The site on this YjgF-like protein posed a problem of grip. It was built almost entirely from loops, which mixed prolines, methionines and other apolar side chains with charged groups and exposed backbone. A binder had to cover the greasy parts while giving the polar groups partners to replace the water it displaced.

Target sequence: MSDPNRYTKPVPGQTPPPFLSSAIVSNGMVYTSGALGIGPDGKMVEGPIEGRVSAIMDNLEAVLKAHGSGLEHIVKSLIFITDYKNFDAINKVYTARMPKPPPARSCIGAATLPMGTDIEIEVIARVPGAKL

The starting design was a 72-residue minibinder with three helices: SLRARARELVRERVESLLASASRAQPGGVSPEAERAAREHLEANLDLYVRTFAEQSSDEAELEEIVRNLPIQ

Backbone model:
Amino acid sequence: MSDPNRYTKPVPGQTPPPFLSSAIVSNGMVYTSGALGIGPDGKMVEGPIEGRVSAIMDNLEAVLKAHGSGLEHIVKSLIFITDYKNFDAINKVYTARMPKPPPARSCIGAATLPMGTDIEIEVIARVPGAKL
Amino acid sequence: SLRARARELVRERVESLLASASRAQPGGVSPEAERAAREHLEANLDLYVRTFAEQSSDEAELEEIVRNLPIQ
Repeated sequence: MSDPNRYTKPVPGQTPPPFLSSAIVSNGMVYTSGALGIGPDGKMVEGPIEGRVSAIMDNLEAVLKAHGSGLEHIVKSLIFITDYKNFDAINKVYTARMPKPPPARSCIGAATLPMGTDIEIEVIARVPGAKL
Repeated sequence: SLRARARELVRERVESLLASASRAQPGGVSPEAERAAREHLEANLDLYVRTFAEQSSDEAELEEIVRNLPIQ
């Protein structure tokens, strides 16, 4: 059986690669892997980057909910982008989906991201009411 | 076999994601990113195949597992 202080749960509609989990829960906190802008059809969302950010937020929400959390419990985010020209477009969608006050955050430029996509986001969130 | 099928599906998944990412964004994906993705696949193909074939009881289940793989 899994360790009650270090575990992961299946996320409907997501298959993690063999070398990572969608998230790990430890000490009442959920640590997610980076999410990509992949829609329900399993394809990268086309068009302006806002759609990929929205898909990322939906994917993170699914991961968090599977682990007893939600977007409203996010305390830290890390954003990887390949082009800072997209910064304002990303922030518009990101800010609308994140709790208030906004999470602690870094946004970092990367040379490349998986499959050549232009944005990836990971988060850390609380499991509400978790006992340590 | 499920392993032979898994090998086909994982290769197709990488190409499908590269194609959709290329269509999704201005300028497509870089040759460097394409090369990196394909090199990653070939270096790890046996692991992907073994992992997903072991999780599946038939081709339909295997297809759903691989369809939901983001490769990240």

All structures and binding outcomes here were computed, and none was measured. Each mutant was made from, and compared with, the best design at that point, called the template. Mutations were always in the binder, and target residues are identified as such.

## Mutant 1: positions 32 and 50

Per the predictions, arginine in place of Glu32 with glutamate in place of Arg50, both in helix 2, appeared to boost binding. Glu32 had made no steady contact, whereas the arginine lay against target Thr112. Position 50 stayed clear of the target throughout. Binder Tyr48 gained target Pro17, and binder Gln72 shifted from target Pro114 to Leu36. The added contacts may have helped, but neither mutation could be credited alone. Both entered the template.

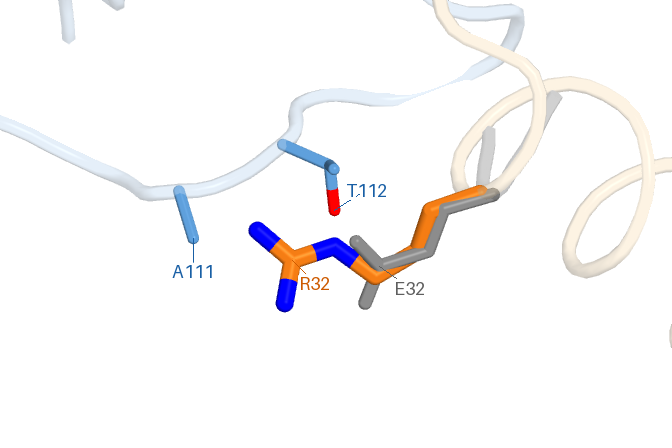
Arginine in place of Glu32 near target Ala111 and Thr112, with the old side chain gray, the new one orange and target residues blue. The close-ups each come from a single predicted structure, whose polar contacts are dashed; the description keeps to bonds found in a majority of the models.

## Mutant 2: position 65

The change was asparagine in place of Ile65, in helix 3, and the computed verdict was destabilizing for binding. Both residues hydrogen-bonded to target Thr15 through their backbone, but only isoleucine also packed against it. Losing that apolar contact was the likely cost. Ile65 stayed.

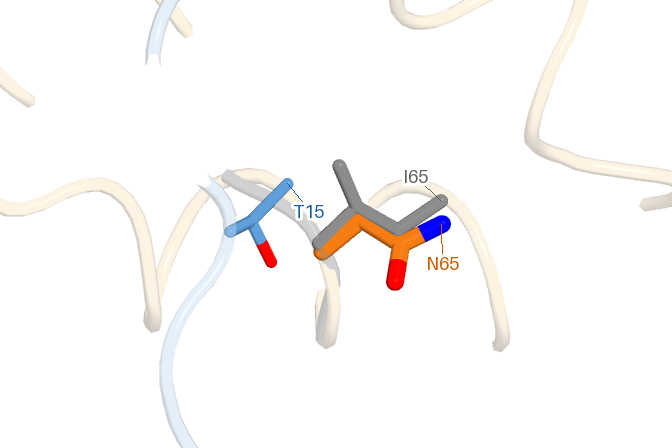
Asparagine in place of Ile65, beside target Thr15.

## Mutant 3: position 24

Against the template, isoleucine in place of Ala24, in helix 1, was predicted to bind more weakly. The alanine backbone had hydrogen-bonded to target Gly47 and Arg52. Isoleucine kept contact with target Met44 and Glu46 and pressed on Arg52, but both bonds disappeared, as did the one from binder Ser20 to the target Met44 backbone. The branched side chain probably held the helix too far away, and it was not kept.

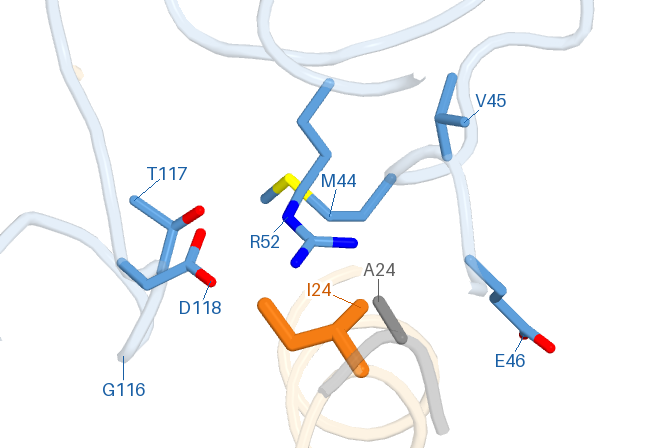
Isoleucine in place of Ala24, among target Met44, Glu46 and Arg52.

## Mutant 4: position 70

Once glutamine was introduced in place of Pro70, in the binder's tail, the modelled interaction strengthened. Proline had only grazed the target. Glutamine settled against target Gln14 and Ile38 and formed a backbone-to-backbone hydrogen bond with target Thr15. Proline lacks an amide hydrogen and restricts the chain, so its removal plausibly allowed this pairing. Gln70 joined the template.

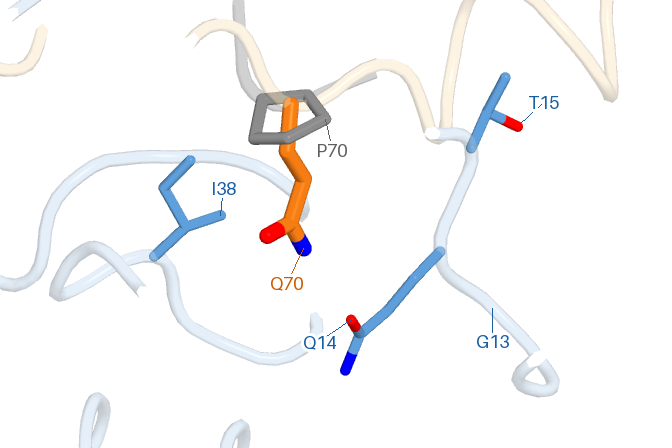
Glutamine in place of Pro70, near target Gln14, Thr15 and Ile38.

## Mutant 5: positions 13 and 69

Methionine in place of Arg13, in helix 1, with isoleucine in place of Leu69, in the tail, appeared to compromise predicted binding severely. Arginine had hydrogen-bonded to the backbone of target Gly42, while methionine, whose side chain has no donor, made no steady contact. Position 69 moved from target Pro17 to Thr15, and binder Gln70 lost target Ile38. Either mutation could have been responsible, and both were dropped.

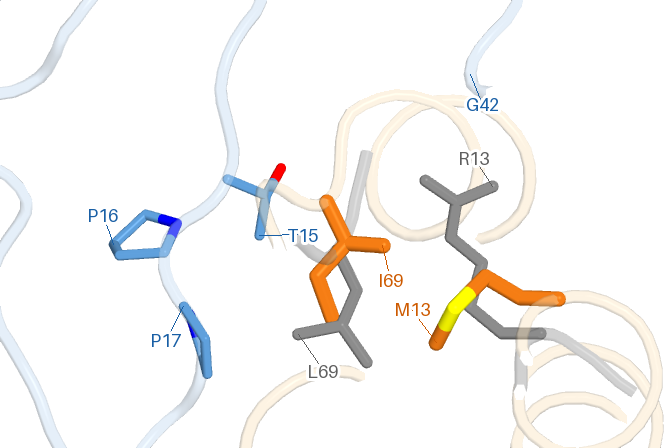
Isoleucine in place of Leu69 and methionine in place of Arg13, with target Thr15, Pro17 and Gly42.

## Mutant 6: position 72

Phenylalanine in place of the terminal Gln72 was computed to be neutral for binding. Glutamine had rested on target Leu20 and Leu36, and the ring went instead to target Pro114 and Met115. Binder Ile71 moved from target Met115 to Leu20, and binder Gln70 lost its backbone bond to target Thr15. Gains and losses seemed to cancel, so Gln72 remained.

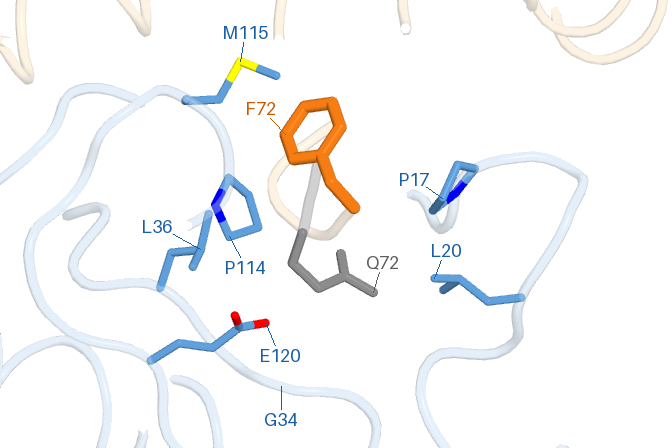
Phenylalanine in place of Gln72, among target Leu20, Leu36, Pro114 and Met115.

## Mutant 7: positions 47 and 65

Tyrosine in place of Leu47, in helix 2, with glycine in place of Ile65 gave weaker predicted binding than the template. Tyrosine kept leucine's contact with target Pro18, hydrogen-bonded to its backbone and reached target Phe19. Glycine, like asparagine earlier, retained the backbone bond to target Thr15 but lost the packing. That loss, or glycine's poor helix propensity, may have outweighed the new contacts. Neither mutation was kept.

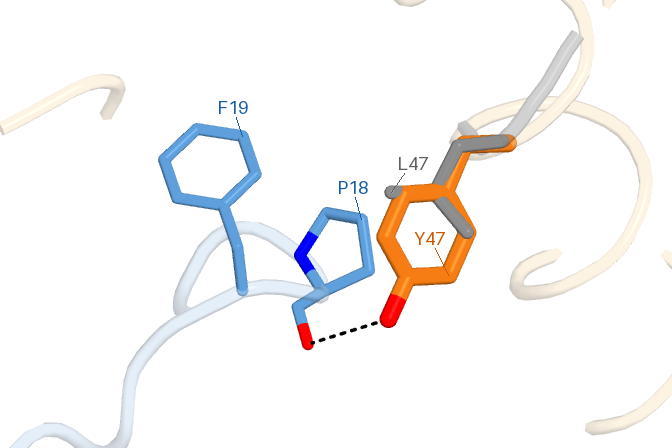
Tyrosine in place of Leu47, beside target Pro18 and Phe19.

## Mutant 8: position 32

With leucine in place of Arg32, the modelled interaction persisted essentially unaltered. Leucine lay against target Thr112 as arginine had, which suggested that this contact relied on side-chain carbons and needed no positive charge. The template kept Arg32.

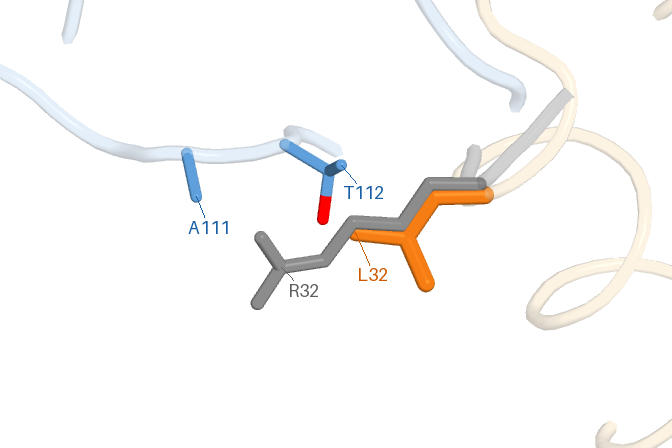
Leucine in place of Arg32, near target Ala111 and Thr112.

## Mutant 9: positions 14 and 20

Per the calculation, tyrosine in place of Val14 with aspartate in place of Ser20, both in helix 1, appeared to compromise binding heavily. Tyrosine packed against target Met115, which valine had only brushed. Aspartate preserved serine's contacts with target Lys43 and Met44 but put a negative charge near target Glu46, and binder Gln70 lost target Ile38. Repulsion was a plausible cause, though it was not isolated. The pair was discarded.

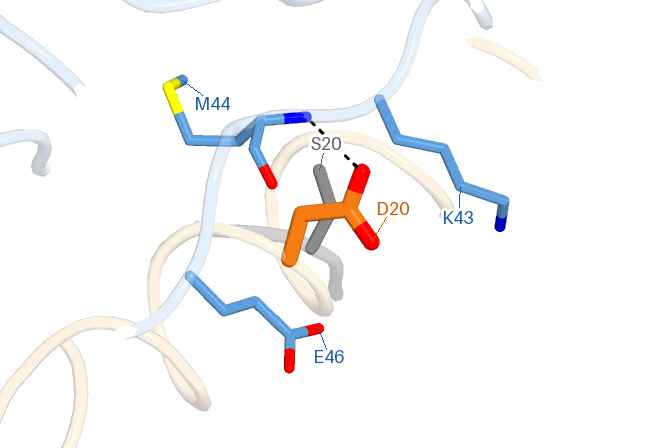
Aspartate in place of Ser20, near target Lys43, Met44 and Glu46.

## Mutant 10: positions 13 and 69

The changes were histidine in place of Arg13 and serine in place of Leu69, and the predicted verdict was destabilizing. The shorter histidine hardly reached target Gly42 and lost the hydrogen bond. Serine gave up target Pro17 for a glancing contact with Thr15. Binder Gln25 also lost its bond to the target Asp118 backbone. The two positions again could not be separated, and the template stood.

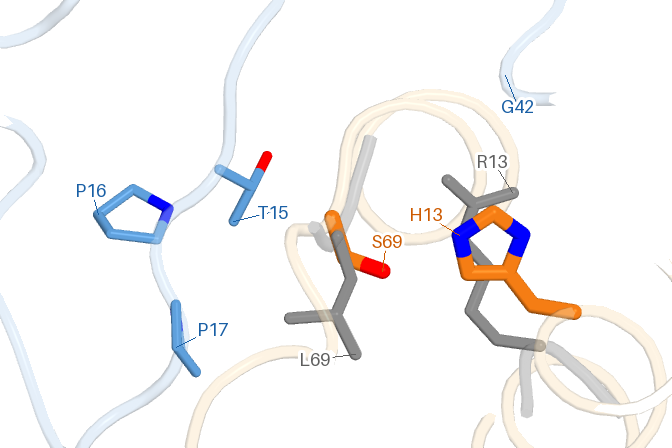
Serine in place of Leu69 and histidine in place of Arg13, with target Thr15, Pro17 and Gly42.

## Mutant 11: positions 18 and 69

Compared with the template, histidine in place of Leu18, in helix 1, with valine in place of Leu69 was weaker in the model. Histidine still touched target Met115, but a polar ring may have suited methionine less well than leucine did. Valine, like isoleucine before it, met target Thr15 instead of Pro17. Both leucines were retained.

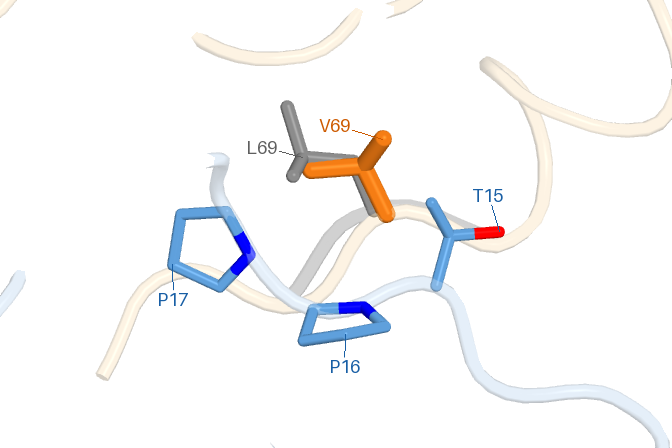
Valine in place of Leu69, beside target Thr15, Pro16 and Pro17.

## Mutant 12: positions 23 and 72

Once tyrosine was put in place of Arg23, in helix 1, and aspartate in place of Gln72, the predicted interaction weakened sharply. Arginine had formed a salt bridge with target Glu46, despite lying near target Lys43, and tyrosine scarcely touched that glutamate. Aspartate kept target Leu36 and traded Leu20 for Gly34, but sat close to target Glu120. A lost attraction and a new repulsion probably added up. Neither mutation was carried forward.

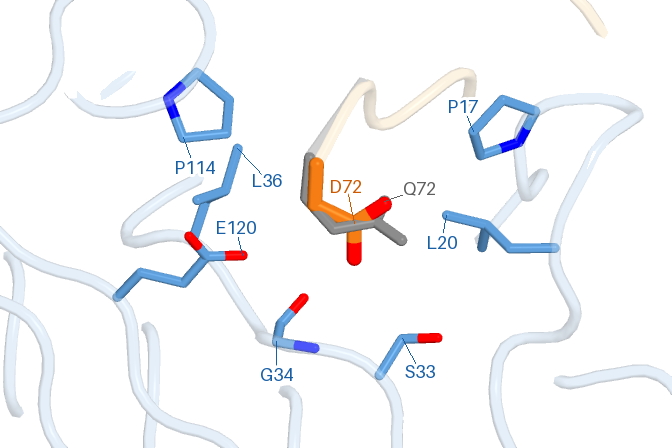
Aspartate in place of Gln72, near target Gly34, Leu36 and Glu120.

## Mutant 13: positions 14 and 71

Phenylalanine in place of both Val14 and the tail residue Ile71 appeared to boost computed binding. Both rings packed against target Met115, which isoleucine had already contacted and valine had barely reached. Aromatic faces suit methionine's polarizable sulfur, so fuller coverage was a reasonable explanation, although the share of each ring was unknown. Binder Gln72 gained target Pro17 as binder Leu69 lost it. Both phenylalanines entered the template.

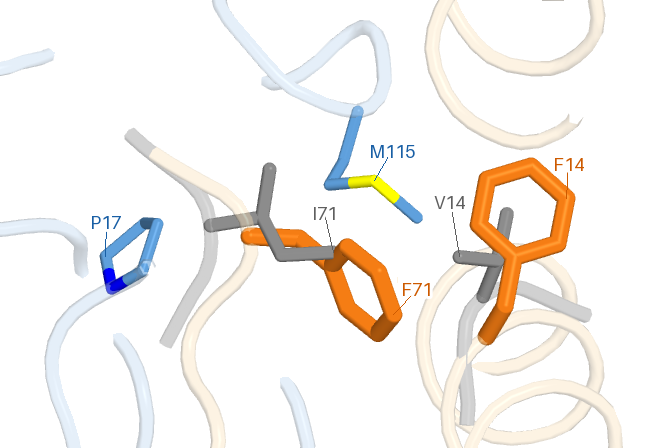
Phenylalanine in place of Ile71 and of Val14, with target Pro17 and Met115.

## Mutant 14: position 40

The change was phenylalanine in place of His40, in helix 2, and the modelled verdict was neutral. Either ring lay against target Phe19, so histidine's nitrogens seemed dispensable. Binder Leu69 picked up target Thr15 without evident benefit. His40 stayed.

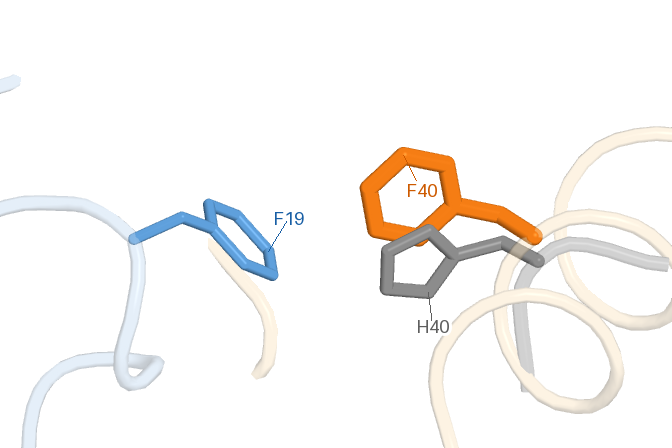
Phenylalanine in place of His40, beside target Phe19.

## Mutant 15: positions 55 and 56

Methionine in place of Gln55, at the end of helix 2, with alanine in place of Ser56, in the following loop, was predicted to be equivalent to the template. Neither position had a steady target contact before or after, and the mutations were not adopted.

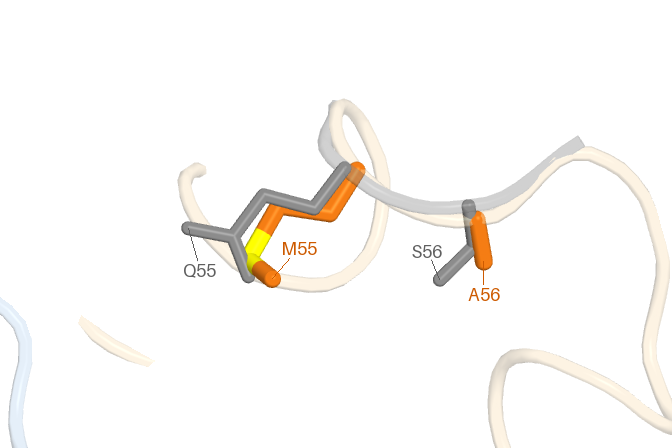
Methionine in place of Gln55 and alanine in place of Ser56, with no target residue near enough to draw.

## Mutant 16: position 56

When alanine alone was introduced in place of Ser56, the computed interaction remained much the same. The position still lay away from the target, so its hydroxyl apparently mattered little. The template was unchanged.

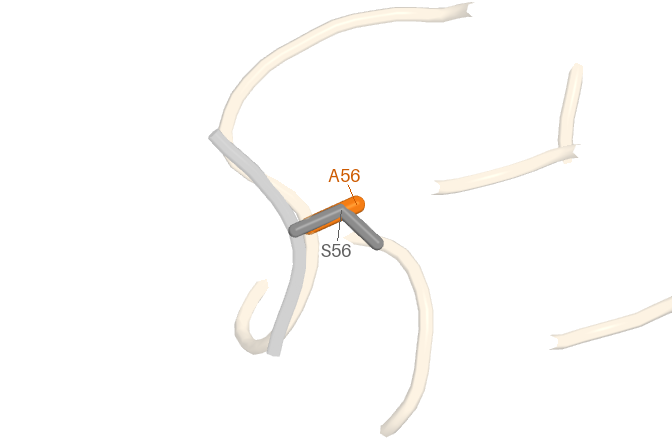
Alanine in place of Ser56, with no target residue near enough to draw.

## Mutant 17: position 24

Per the model, isoleucine in place of Ala24, now on the template with both new phenylalanines, appeared to compromise binding. It packed against target Met44, Arg52 and Thr117, but the backbone bonds to target Gly47 and Arg52 were lost again. Neighboring binder Gln25 also let go of target Thr117 and Asp118. Extra contacts earlier in helix 1 evidently did not compensate, and Ala24 stayed.

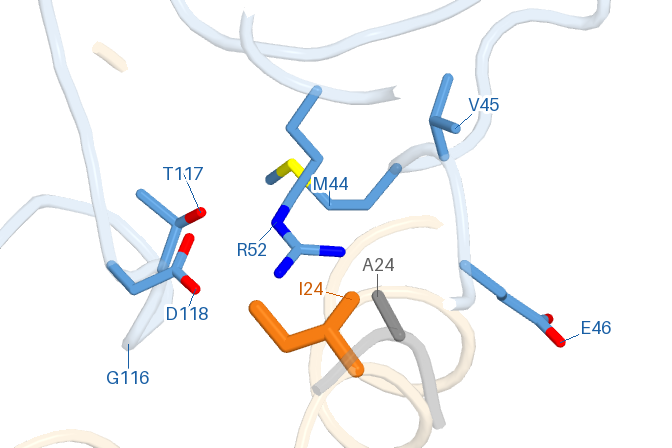
Isoleucine in place of Ala24, among target Met44, Arg52, Thr117 and Asp118.

## Mutant 18: positions 3 and 40

The changes were glutamate in place of Arg3, early in helix 1, and phenylalanine in place of His40, and the predicted verdict was neutral. Position 3 made no steady contact with either charge, and position 40 still met target Phe19. Binder Gln70 lost target Gln14 and its bond to Thr15, and the contacts did not explain why this cost nothing apparent. Neither mutation was kept.

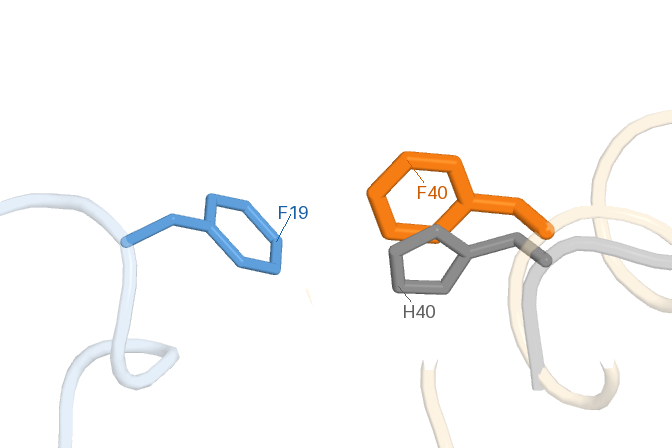
Phenylalanine in place of His40, next to target Phe19.

## What the predictions favored

The best design was mutant 13, which carried Phe14, Arg32, Glu50, Gln70 and Phe71. It was predicted to bind far better than the starting design, with a confidently modelled interface.

Final sequence: SLRARARELVRERFESLLASASRAQPGGVSPRAERAAREHLEANLDLYVETFAEQSSDEAELEEIVRNLQFQ

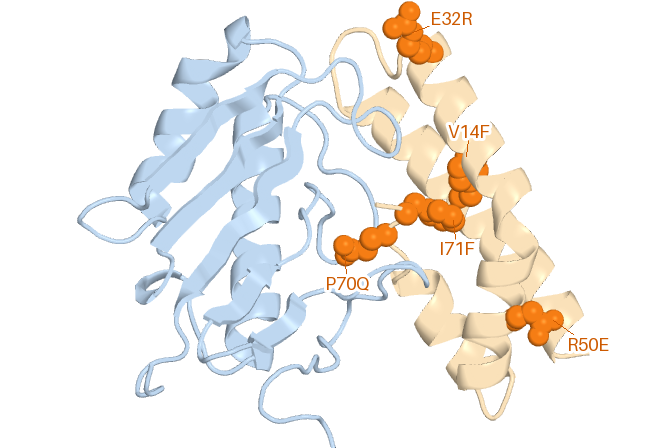
The final complex, with the target pale blue, the binder pale orange and side chains that differ from the start as orange spheres.

The predictions favored an apolar cluster around target Met115, supplied by binder Phe14, Leu17, Leu18 and Phe71. Along the target stretch from Gly13 to Phe19, they favored backbone hydrogen bonds to Thr15 from binder Ile65, Asn68 and Gln70, with an apolar side chain at 65 and glutamine over proline at 70. Binder Leu47, Tyr48 and a ring at position 40 covered the prolines and phenylalanine of that stretch. Either arginine or leucine at binder position 32 served against target Thr112.

On helix 1, the models favored a small residue at 24, whose backbone could reach target Gly47 and Arg52, followed by Gln25 bonding to the backbone of target Gly116 and Asp118. Keeping binder Arg13 for target Gly42, Arg23 for target Glu46, and Leu69 also looked prudent, though these were only changed in pairs. Binder positions 3, 55 and 56 offered little. The features to avoid, as far as the predictions showed, were bulk at position 24, loss of packing at 65 and, on evidence from paired mutations, acids at 20 or 72 beside target Glu46 and Glu120.